# Tuning an antibody against an XRE family regulator

The target is an XRE family transcriptional regulator from Campylobacterales, possibly one domain of it: MDTKAFKIKLIEAGLNNQEFAKLSGLNPKSITNWNQEGKFPPAWVEPFLDFYTKAKKYDNLIAAYPKLAQ

The starting binder is an antibody Fv: VH: QVQLQQSGPGLVKPSQTLSLTCAISGDSISFYFVFWNWIRQSPSRGLEWLGRILVAAGVFNDYALSVKSRITINPDTSKNQFSLQLNSVTPEDTAVYYCARMRMGGGMRIDIWGQGTLVTVSS VL: DIQMTQSPSSLSASVGDRVTITCRASQTIVGDLAWYQQKPGKAPKLLIYAADNLQSGVPSRFSGSGSGTDFTLTISSLQPEDFATYYCQQHYDGITFGQGTKVEIK

The two are predicted to dock like this:
Amino acid sequence: MDTKAFKIKLIEAGLNNQEFAKLSGLNPKSITNWNQEGKFPPAWVEPFLDFYTKAKKYDNLIAAYPKLAQ
Amino acid sequence: QVQLQQSGPGLVKPSQTLSLTCAISGDSISFYFVFWNWIRQSPSRGLEWLGRILVAAGVFNDYALSVKSRITINPDTSKNQFSLQLNSVTPEDTAVYYCARMRMGGGMRIDIWGQGTLVTVSS
Amino acid sequence: DIQMTQSPSSLSASVGDRVTITCRASQTIVGDLAWYQQKPGKAPKLLIYAADNLQSGVPSRFSGSGSGTDFTLTISSLQPEDFATYYCQQHYDGITFGQGTKVEIK
């Protein structure tokens, strides 16, 4: 995943860099370094954000339509 | 209290498959804020990370290049366990094998280790 | 692979001594470093994570410092139970461990 795709997935997840750093346990500067030549987000970042985004959408759906949780 | 309990044979013949299981108690394998790892230790190579999985709606695997062609790590969500399979072993694969939990939130760290299993690869 | 080199490979010290162990990364790891203690026949035990955060239940005589490529573990007043081997570990790119530093009590 390139840095542009990472920024898009953060927006879709409703996260900024500092929030993502707290959730993932990464140093914020490590995330900033992904914008440098030859450095990309690690392979686990994309599936982590995809899982997080799906979990958030499920929670939002249940909050809007409580009958689905019954 | 979270505990990791390892099981599997301690003697494996060359060219066979090394298989170990790690049972998780006090935590769920299906929580995407943790990685589940296998790590080994030998006198010649020290501590060596082999791979990890991230388990949620799907499974993500991340394997060390040195073993990527021979390793498989699988979850068994119904038993709250994960396994290591290492194919085509040689005496160089003789080591103490550990399963381990790596937490993400609050700073990445390997905070829980299994008891260790000595696996000897010998004729 | 990011190589982690510890210094010294071994040391002997007396109870009460201040002990410093260093770990050097072959490239910057920012602060993505942990320290572990291992006693013979036991699994490693986490001491320090994110370079300088003390793990819960670890005595305050243990501390970590550093960023970039150079990191230190300090034991401010060595105790008899601190006889062990100490390992650093990075998670910036993959996961790699240092070769270990054996601490022997005189």

The site has two faces. Heavy-chain loops CDR-H1, H2 and H3 cover a hydrophobic patch around target L23, W44, F48, F51 and Y52. Light-chain loops CDR-L1 and L3 meet a polar stretch around target N27, K29, S30 and N33.

All structures and outcomes here are computed, not measured. Numbering is sequential along each chain, and each mutant is compared with its parent, the best design so far.

## Heavy-chain loops and the nearby CDR-L1

Q: Does heavy-chain G105->I bring about stronger binding than the parent's?

A: No; predicted binding is about the same, and the parent stays. This CDR-H3 glycine makes a backbone hydrogen bond with target L23, whereas isoleucine rests against that leucine. One interaction may simply offset the other.

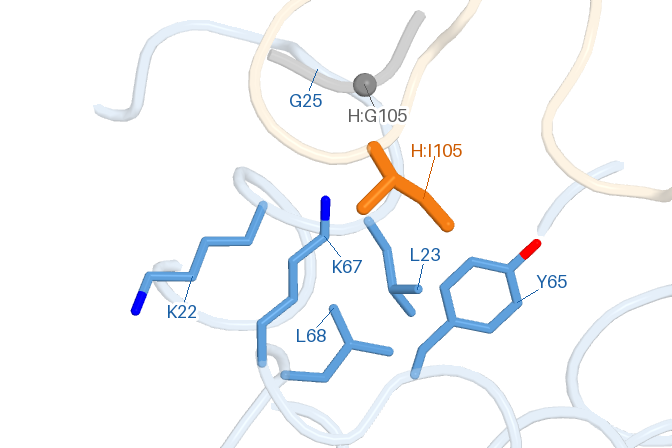
Heavy-chain G105->I near target K22, L23 and G25, with the old residue gray, the new one orange and the target blue. Only one of the repeated predictions is pictured each time, with dashes for its possible hydrogen bonds; the text goes by what most predictions agree on, which may be fewer bonds.

Q: Would heavy-chain A57->S make binding worse or better?

A: Better, by prediction, so this mutant becomes the parent. In CDR-H2, alanine only grazes target F51, while serine lies against target K54. A small polar group plausibly suits that lysine's surroundings, although heavy-chain Y32 also loses contact with target F48 and F51.

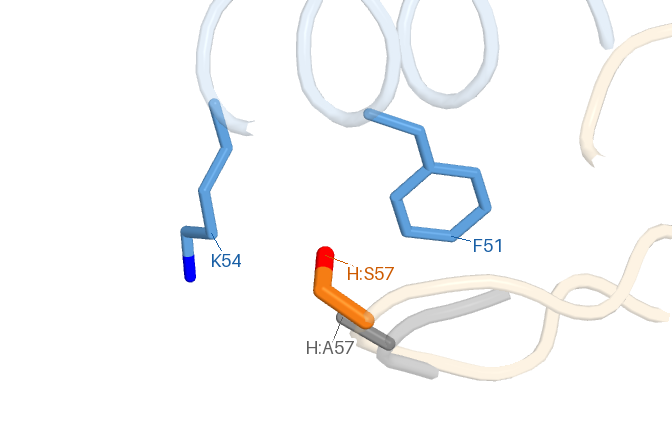
Heavy-chain A57->S with target F51 and K54.

Q: How would binding shift with heavy-chain F33->I and light-chain Q27->E?

A: It is predicted to stay about level, and neither change is kept. In CDR-H1, phenylalanine spans target L23, F48 and Y52, but isoleucine reaches only F48. In CDR-L1, glutamate gives up glutamine's faint contact with target K39. The contacts do not explain why these losses cost so little.

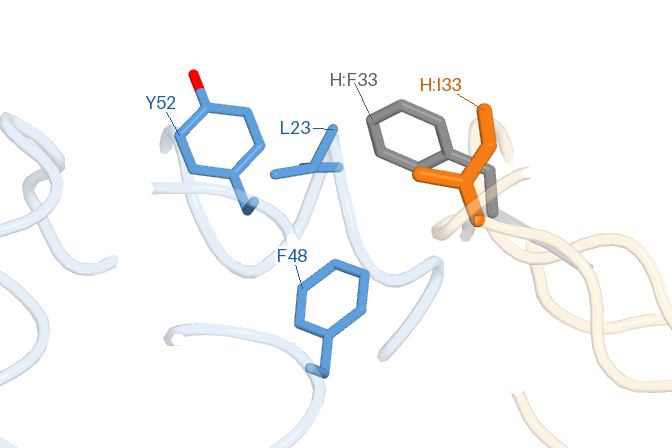
Heavy-chain F33->I with target L23, F48 and Y52.

Q: Do heavy-chain A56->S and M104->Q strengthen binding?

A: No, predicted binding weakens sharply, and the parent stays. Heavy-chain A56 sits against target F51, while M104 in CDR-H3 contacts target S24 and F48 and makes a backbone hydrogen bond with G25. The mutant cannot be placed reliably. Polar groups may suit these aromatic neighbours poorly, but either change could be responsible.

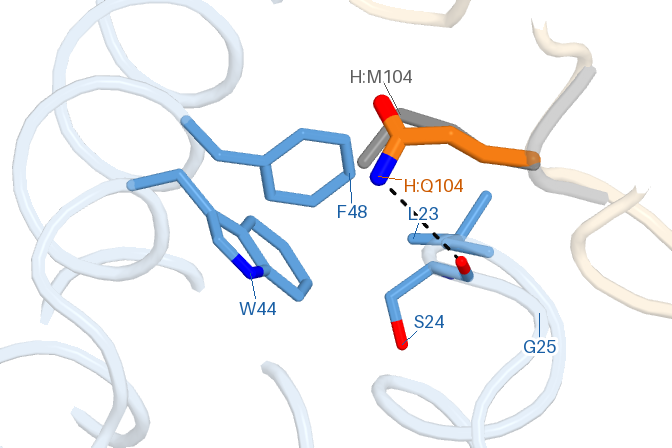
Heavy-chain M104->Q with target S24, G25, W44 and F48.

Q: Would light-chain G31->S make this binder worse or better?

A: Neither, as modelled, so glycine remains. Both residues merely brush target N27, suggesting that this CDR-L1 position has room for a small side chain but gains little from it.

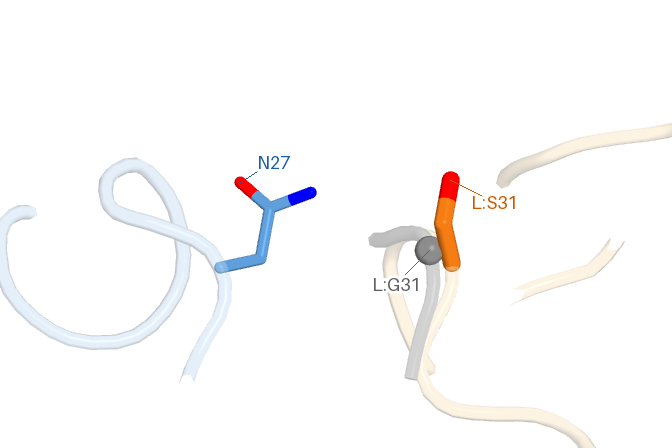
Light-chain G31->S beside target N27.

Q: How would binding shift with heavy-chain M104->N and light-chain G31->Y?

A: It is expected to weaken greatly, and both changes are dropped. No dependable complex emerges. Asparagine is shorter and more polar than methionine and may fail to cover target F48, while tyrosine may crowd target N27, which glycine hardly reaches. Both mutants with a polar heavy-chain 104 fare badly, though neither isolates that change.

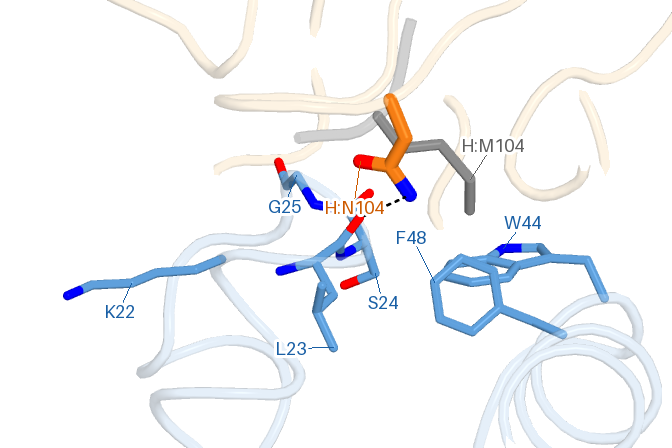
Heavy-chain M104->N with target S24, G25, W44 and F48.

## Around target L23 and Y52

Q: Do heavy-chain Y32->I and G105->I give stronger binding than the parent's?

A: Yes, stronger binding is predicted, and both changes carry forward. In CDR-H1, tyrosine contacts target Y52 and A55, whereas isoleucine nestles among F48, F51 and Y52. Heavy-chain I105 again trades a backbone hydrogen bond for packing against target L23. That change alone is neutral in an earlier parent, which hints that the branched I32 fits the aromatic cluster well, though the two could act together.

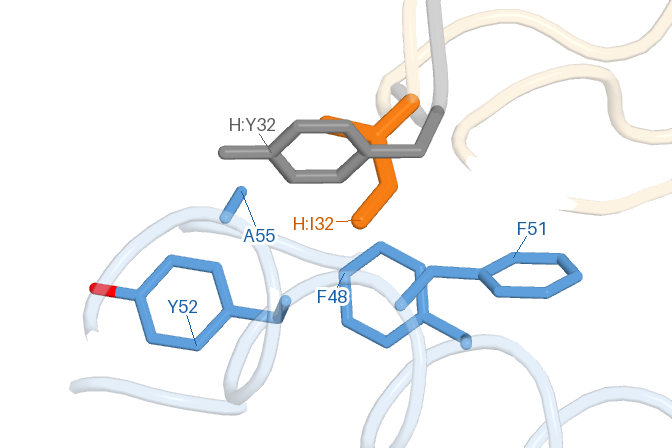
Heavy-chain Y32->I with target F48, F51, Y52 and A55.

Q: Would heavy-chain F33->W and G58->M make binding worse or better?

A: Far worse, by prediction, and the parent stays. Heavy-chain F33 already fits against target L23, F48 and Y52, and G58 in CDR-H2 skims target F51. Both replacements add bulk, and losing glycine also restricts the backbone. Crowding is plausible, but the mutant's placement is too uncertain to show it.

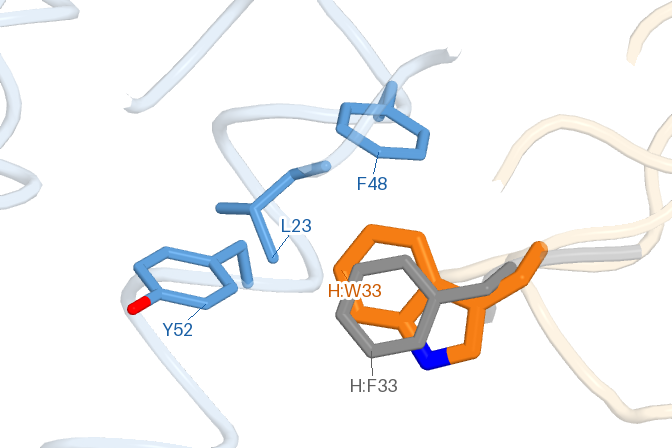
Heavy-chain F33->W with target L23, F48 and Y52.

## The polar stretch and the aromatic patch

Q: How would binding shift if the binder took on light-chain Y92->H?

A: Little shift is predicted, so tyrosine stays. This CDR-L3 residue leans on target S30 and hydrogen-bonds to N33. Histidine bonds to S30 instead, and heavy-chain F60 gains contact with target F51. Either polar ring seems acceptable here.

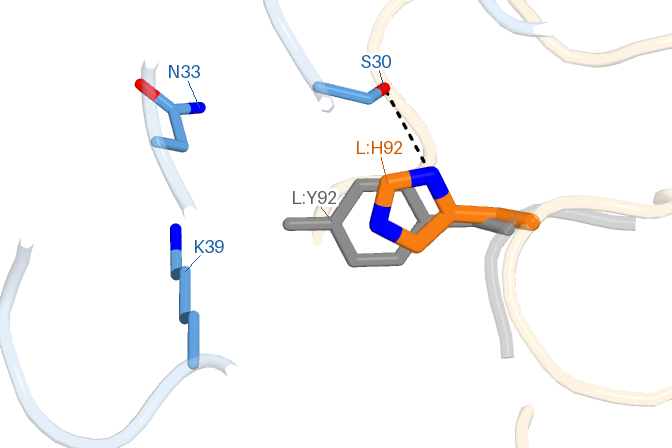
Light-chain Y92->H with target S30, N33 and K39.

Q: Do heavy-chain L54->M and light-chain D32->H strengthen binding?

A: No, computed binding is much weaker, and neither is kept. In the parent, the CDR-H2 leucine meets target F48 and F51, and the CDR-L1 aspartate hydrogen-bonds to target S30. The mutant has no trustworthy bound arrangement. Flexible methionine may fit the rings less snugly, or the larger histidine may disrupt the hydrogen bond.

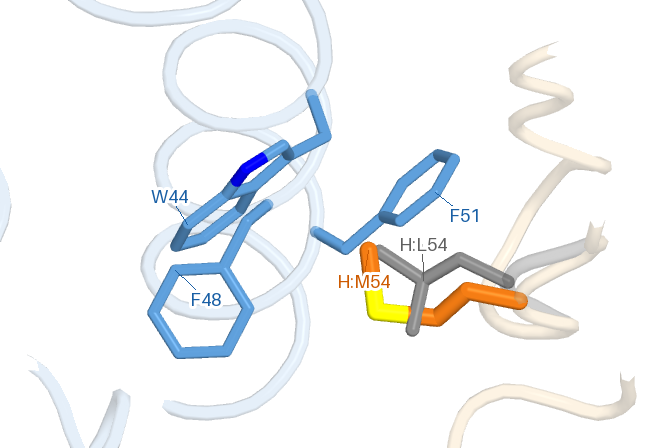
Heavy-chain L54->M, overlaid on the parent's pose, with target W44, F48 and F51.

Q: Would heavy-chain F35->I and F60->I make binding worse or better?

A: Much worse, as modelled, so both rings stay. F35 in CDR-H1 touches target W44, and F60 in CDR-H2 covers target A43, W44 and P47. The mutant's contacts cannot be assigned reliably. Isoleucine is also hydrophobic, so the reach or flat shape of at least one ring probably matters.

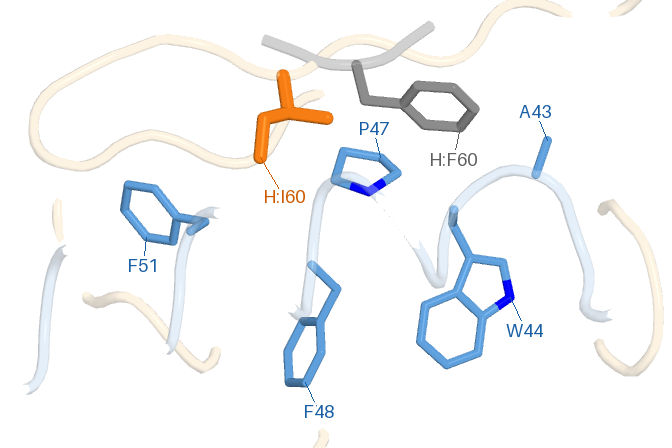
Heavy-chain F60->I with target A43, W44 and P47.

Q: How would binding shift with heavy-chain A56->G and light-chain V30->N?

A: It is predicted to strengthen, and this mutant becomes the parent. In CDR-L1, asparagine keeps valine's contacts with target N27 and K29 and adds a hydrogen bond to S30, while light-chain D32 settles against target L26 and N27. There are losses too: glycine largely lets go of target F51, heavy-chain I32 leaves target F48, and light-chain Y92 loses its bond to target N33. An amide matching the polar surface is a plausible reason for the gain, but neither change is tested alone.

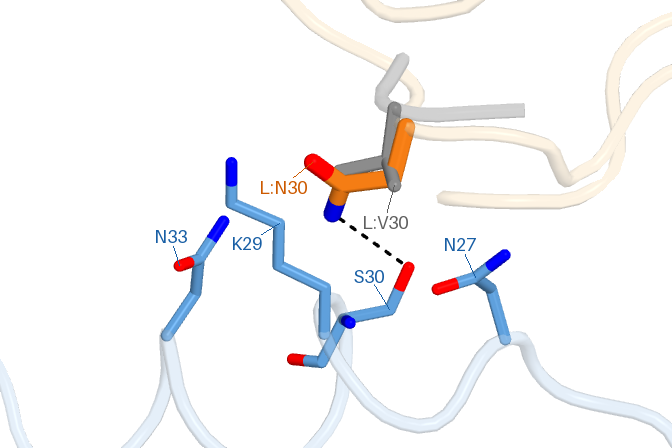
Light-chain V30->N with target N27, K29, S30 and N33.

## CDR-L1 and CDR-H1

Q: Does light-chain T28->I bring about stronger binding?

A: No; predicted binding roughly matches the parent's, and threonine stays. It lightly touches target N33 and K39, and isoleucine just grazes N33. The position seems too peripheral for this swap to matter.

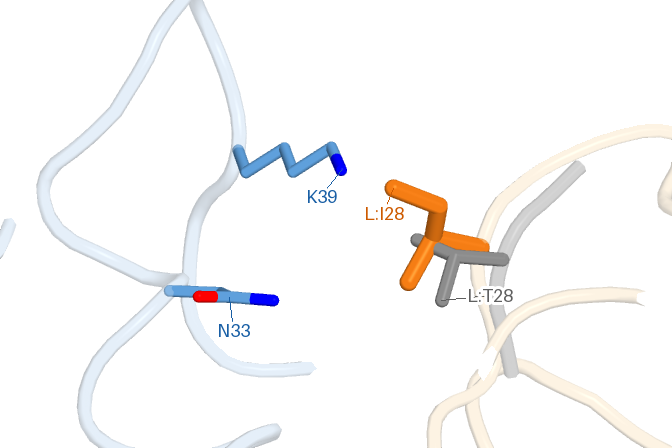
Light-chain T28->I with target N33 and K39.

Q: Would heavy-chain F33->Y make binding worse or better?

A: Neither, by prediction, so the parent stays. Tyrosine keeps the contacts with target L23, F48 and Y52, although light-chain D32 no longer rests against target L26 and N27. The shared ring appears to do the work, with no evident benefit from the hydroxyl.

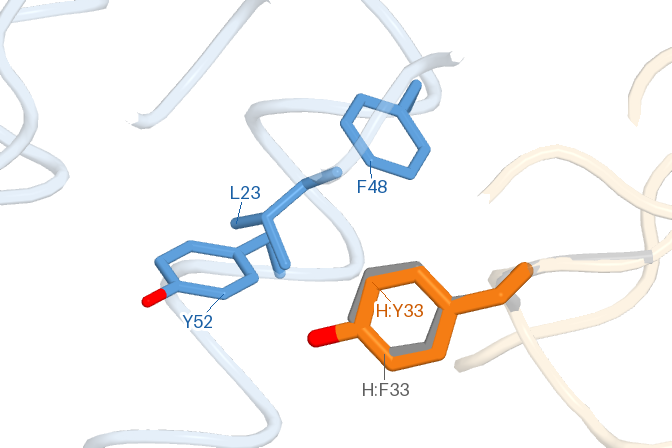
Heavy-chain F33->Y with target L23, F48 and Y52.

Q: How would binding shift with light-chain N30->D and D32->L?

A: It is expected to weaken greatly, and both changes are dropped. Light-chain D30 still hydrogen-bonds to target S30 but loses contact with N27 and K29, despite the lysine's opposite charge. Light-chain L32 retains only the contact with target L26, since its side chain cannot replace aspartate's hydrogen bonds to S30 and the N27 backbone.

CDR-H3 also loosens: heavy-chain M104 leaves target W44, heavy-chain M108 leaves target S24, and heavy-chain G106 loses a backbone hydrogen bond with target K22. The light-chain polar network may therefore help seat both chains, though the effects of the two changes cannot be separated.

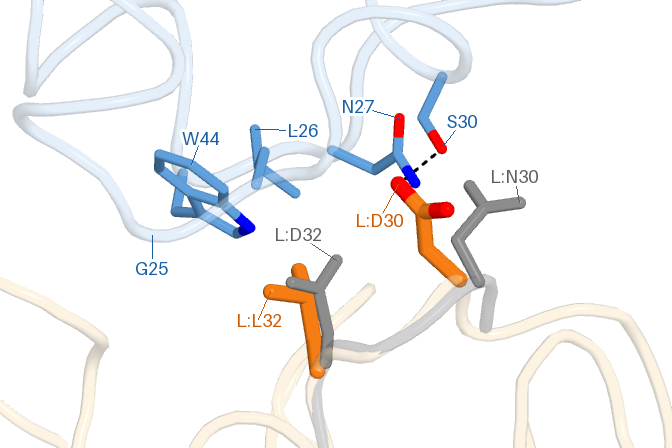
Light-chain N30->D and D32->L, with the parent overlaid on the mutant's pose, near target L26, N27 and S30.

## Around target W44

Q: Does heavy-chain F60->T give stronger binding than the parent's?

A: No, predicted binding falls steeply, and phenylalanine stays. Its ring spans target A43, W44 and P47, whereas the mutant finds no convincing placement. Small, polar threonine probably cannot cover this hydrophobic surface, which agrees with the poor result for the pair containing isoleucine here.

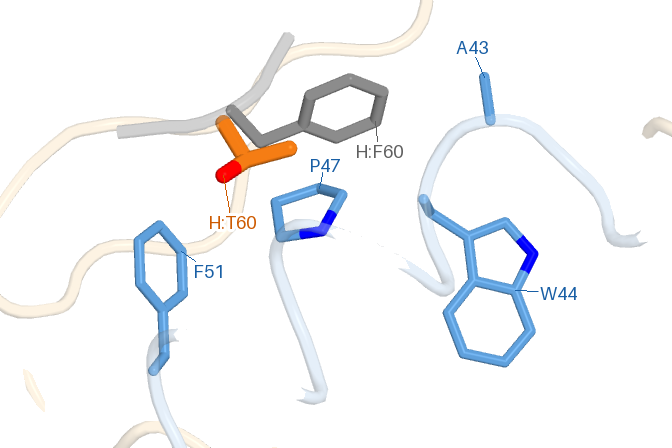
Heavy-chain F60->T, overlaid on the parent's pose, with target A43, W44, P47 and F51.

Q: Would heavy-chain F35->G make binding worse or better?

A: Far worse, as computed, and the parent stays. Glycine removes the ring that meets target W44, and the bound arrangement becomes uncertain. The change may leave a cavity or loosen the antibody's own structure.

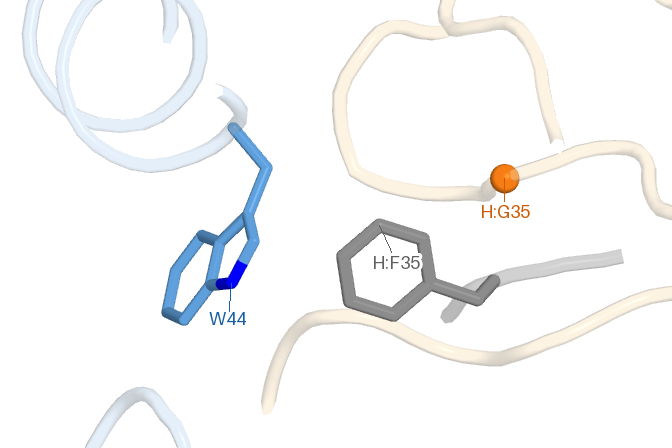
Heavy-chain F35->G beside target W44.

## The whole interface

The best design carries heavy-chain Y32->I, A56->G, A57->S and G105->I, plus light-chain V30->N. It is predicted to bind far better than the starting antibody, and its interface is modelled with confidence.

Its sequence is: VH: QVQLQQSGPGLVKPSQTLSLTCAISGDSISFIFVFWNWIRQSPSRGLEWLGRILVGSGVFNDYALSVKSRITINPDTSKNQFSLQLNSVTPEDTAVYYCARMRMIGGMRIDIWGQGTLVTVSS VL: DIQMTQSPSSLSASVGDRVTITCRASQTINGDLAWYQQKPGKAPKLLIYAADNLQSGVPSRFSGSGSGTDFTLTISSLQPEDFATYYCQQHYDGITFGQGTKVEIK

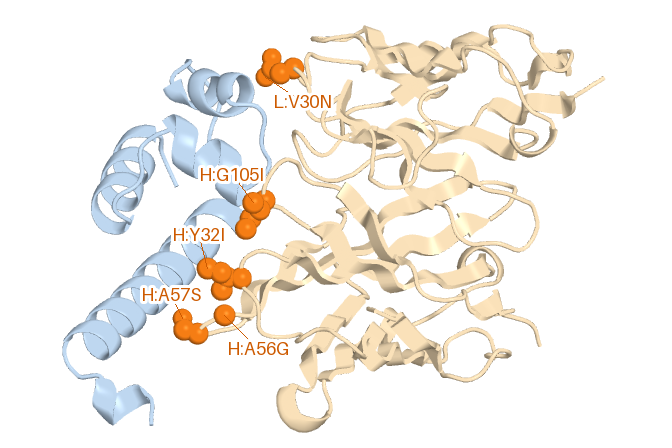
The whole final complex, with the target pale blue, the binder pale orange and side chains that differ from the start as orange spheres.

On the hydrophobic face, the predictions favor phenylalanine at heavy-chain 35 and 60, against target W44. This is the firmest lesson, because a single change at either position is very costly. Heavy-chain 33 is more forgiving, accepting phenylalanine, tyrosine or, in a paired change, isoleucine. A small polar serine is favored at heavy-chain 57, beside target K54.

Paired changes give more tentative support to hydrophobic heavy-chain I32, L54 and M104 against the target's aromatic rings. The best design also has CDR-H3 backbone hydrogen bonds to target K22 and G25, with the untested heavy-chain M108 against target W44.

On the polar face, the predictions favor compact hydrogen-bonding side chains, light-chain N30 and D32, facing target N27 and S30, again on paired evidence. Either tyrosine or histidine serves at light-chain 92.

Above all, the predictions argue against replacing the rings beside target W44 with smaller residues. Less certainly, they disfavor polar residues at heavy-chain 104, much larger ones at heavy-chain 33 and 58 or light-chain 31, and giving up the aspartate at light-chain 32.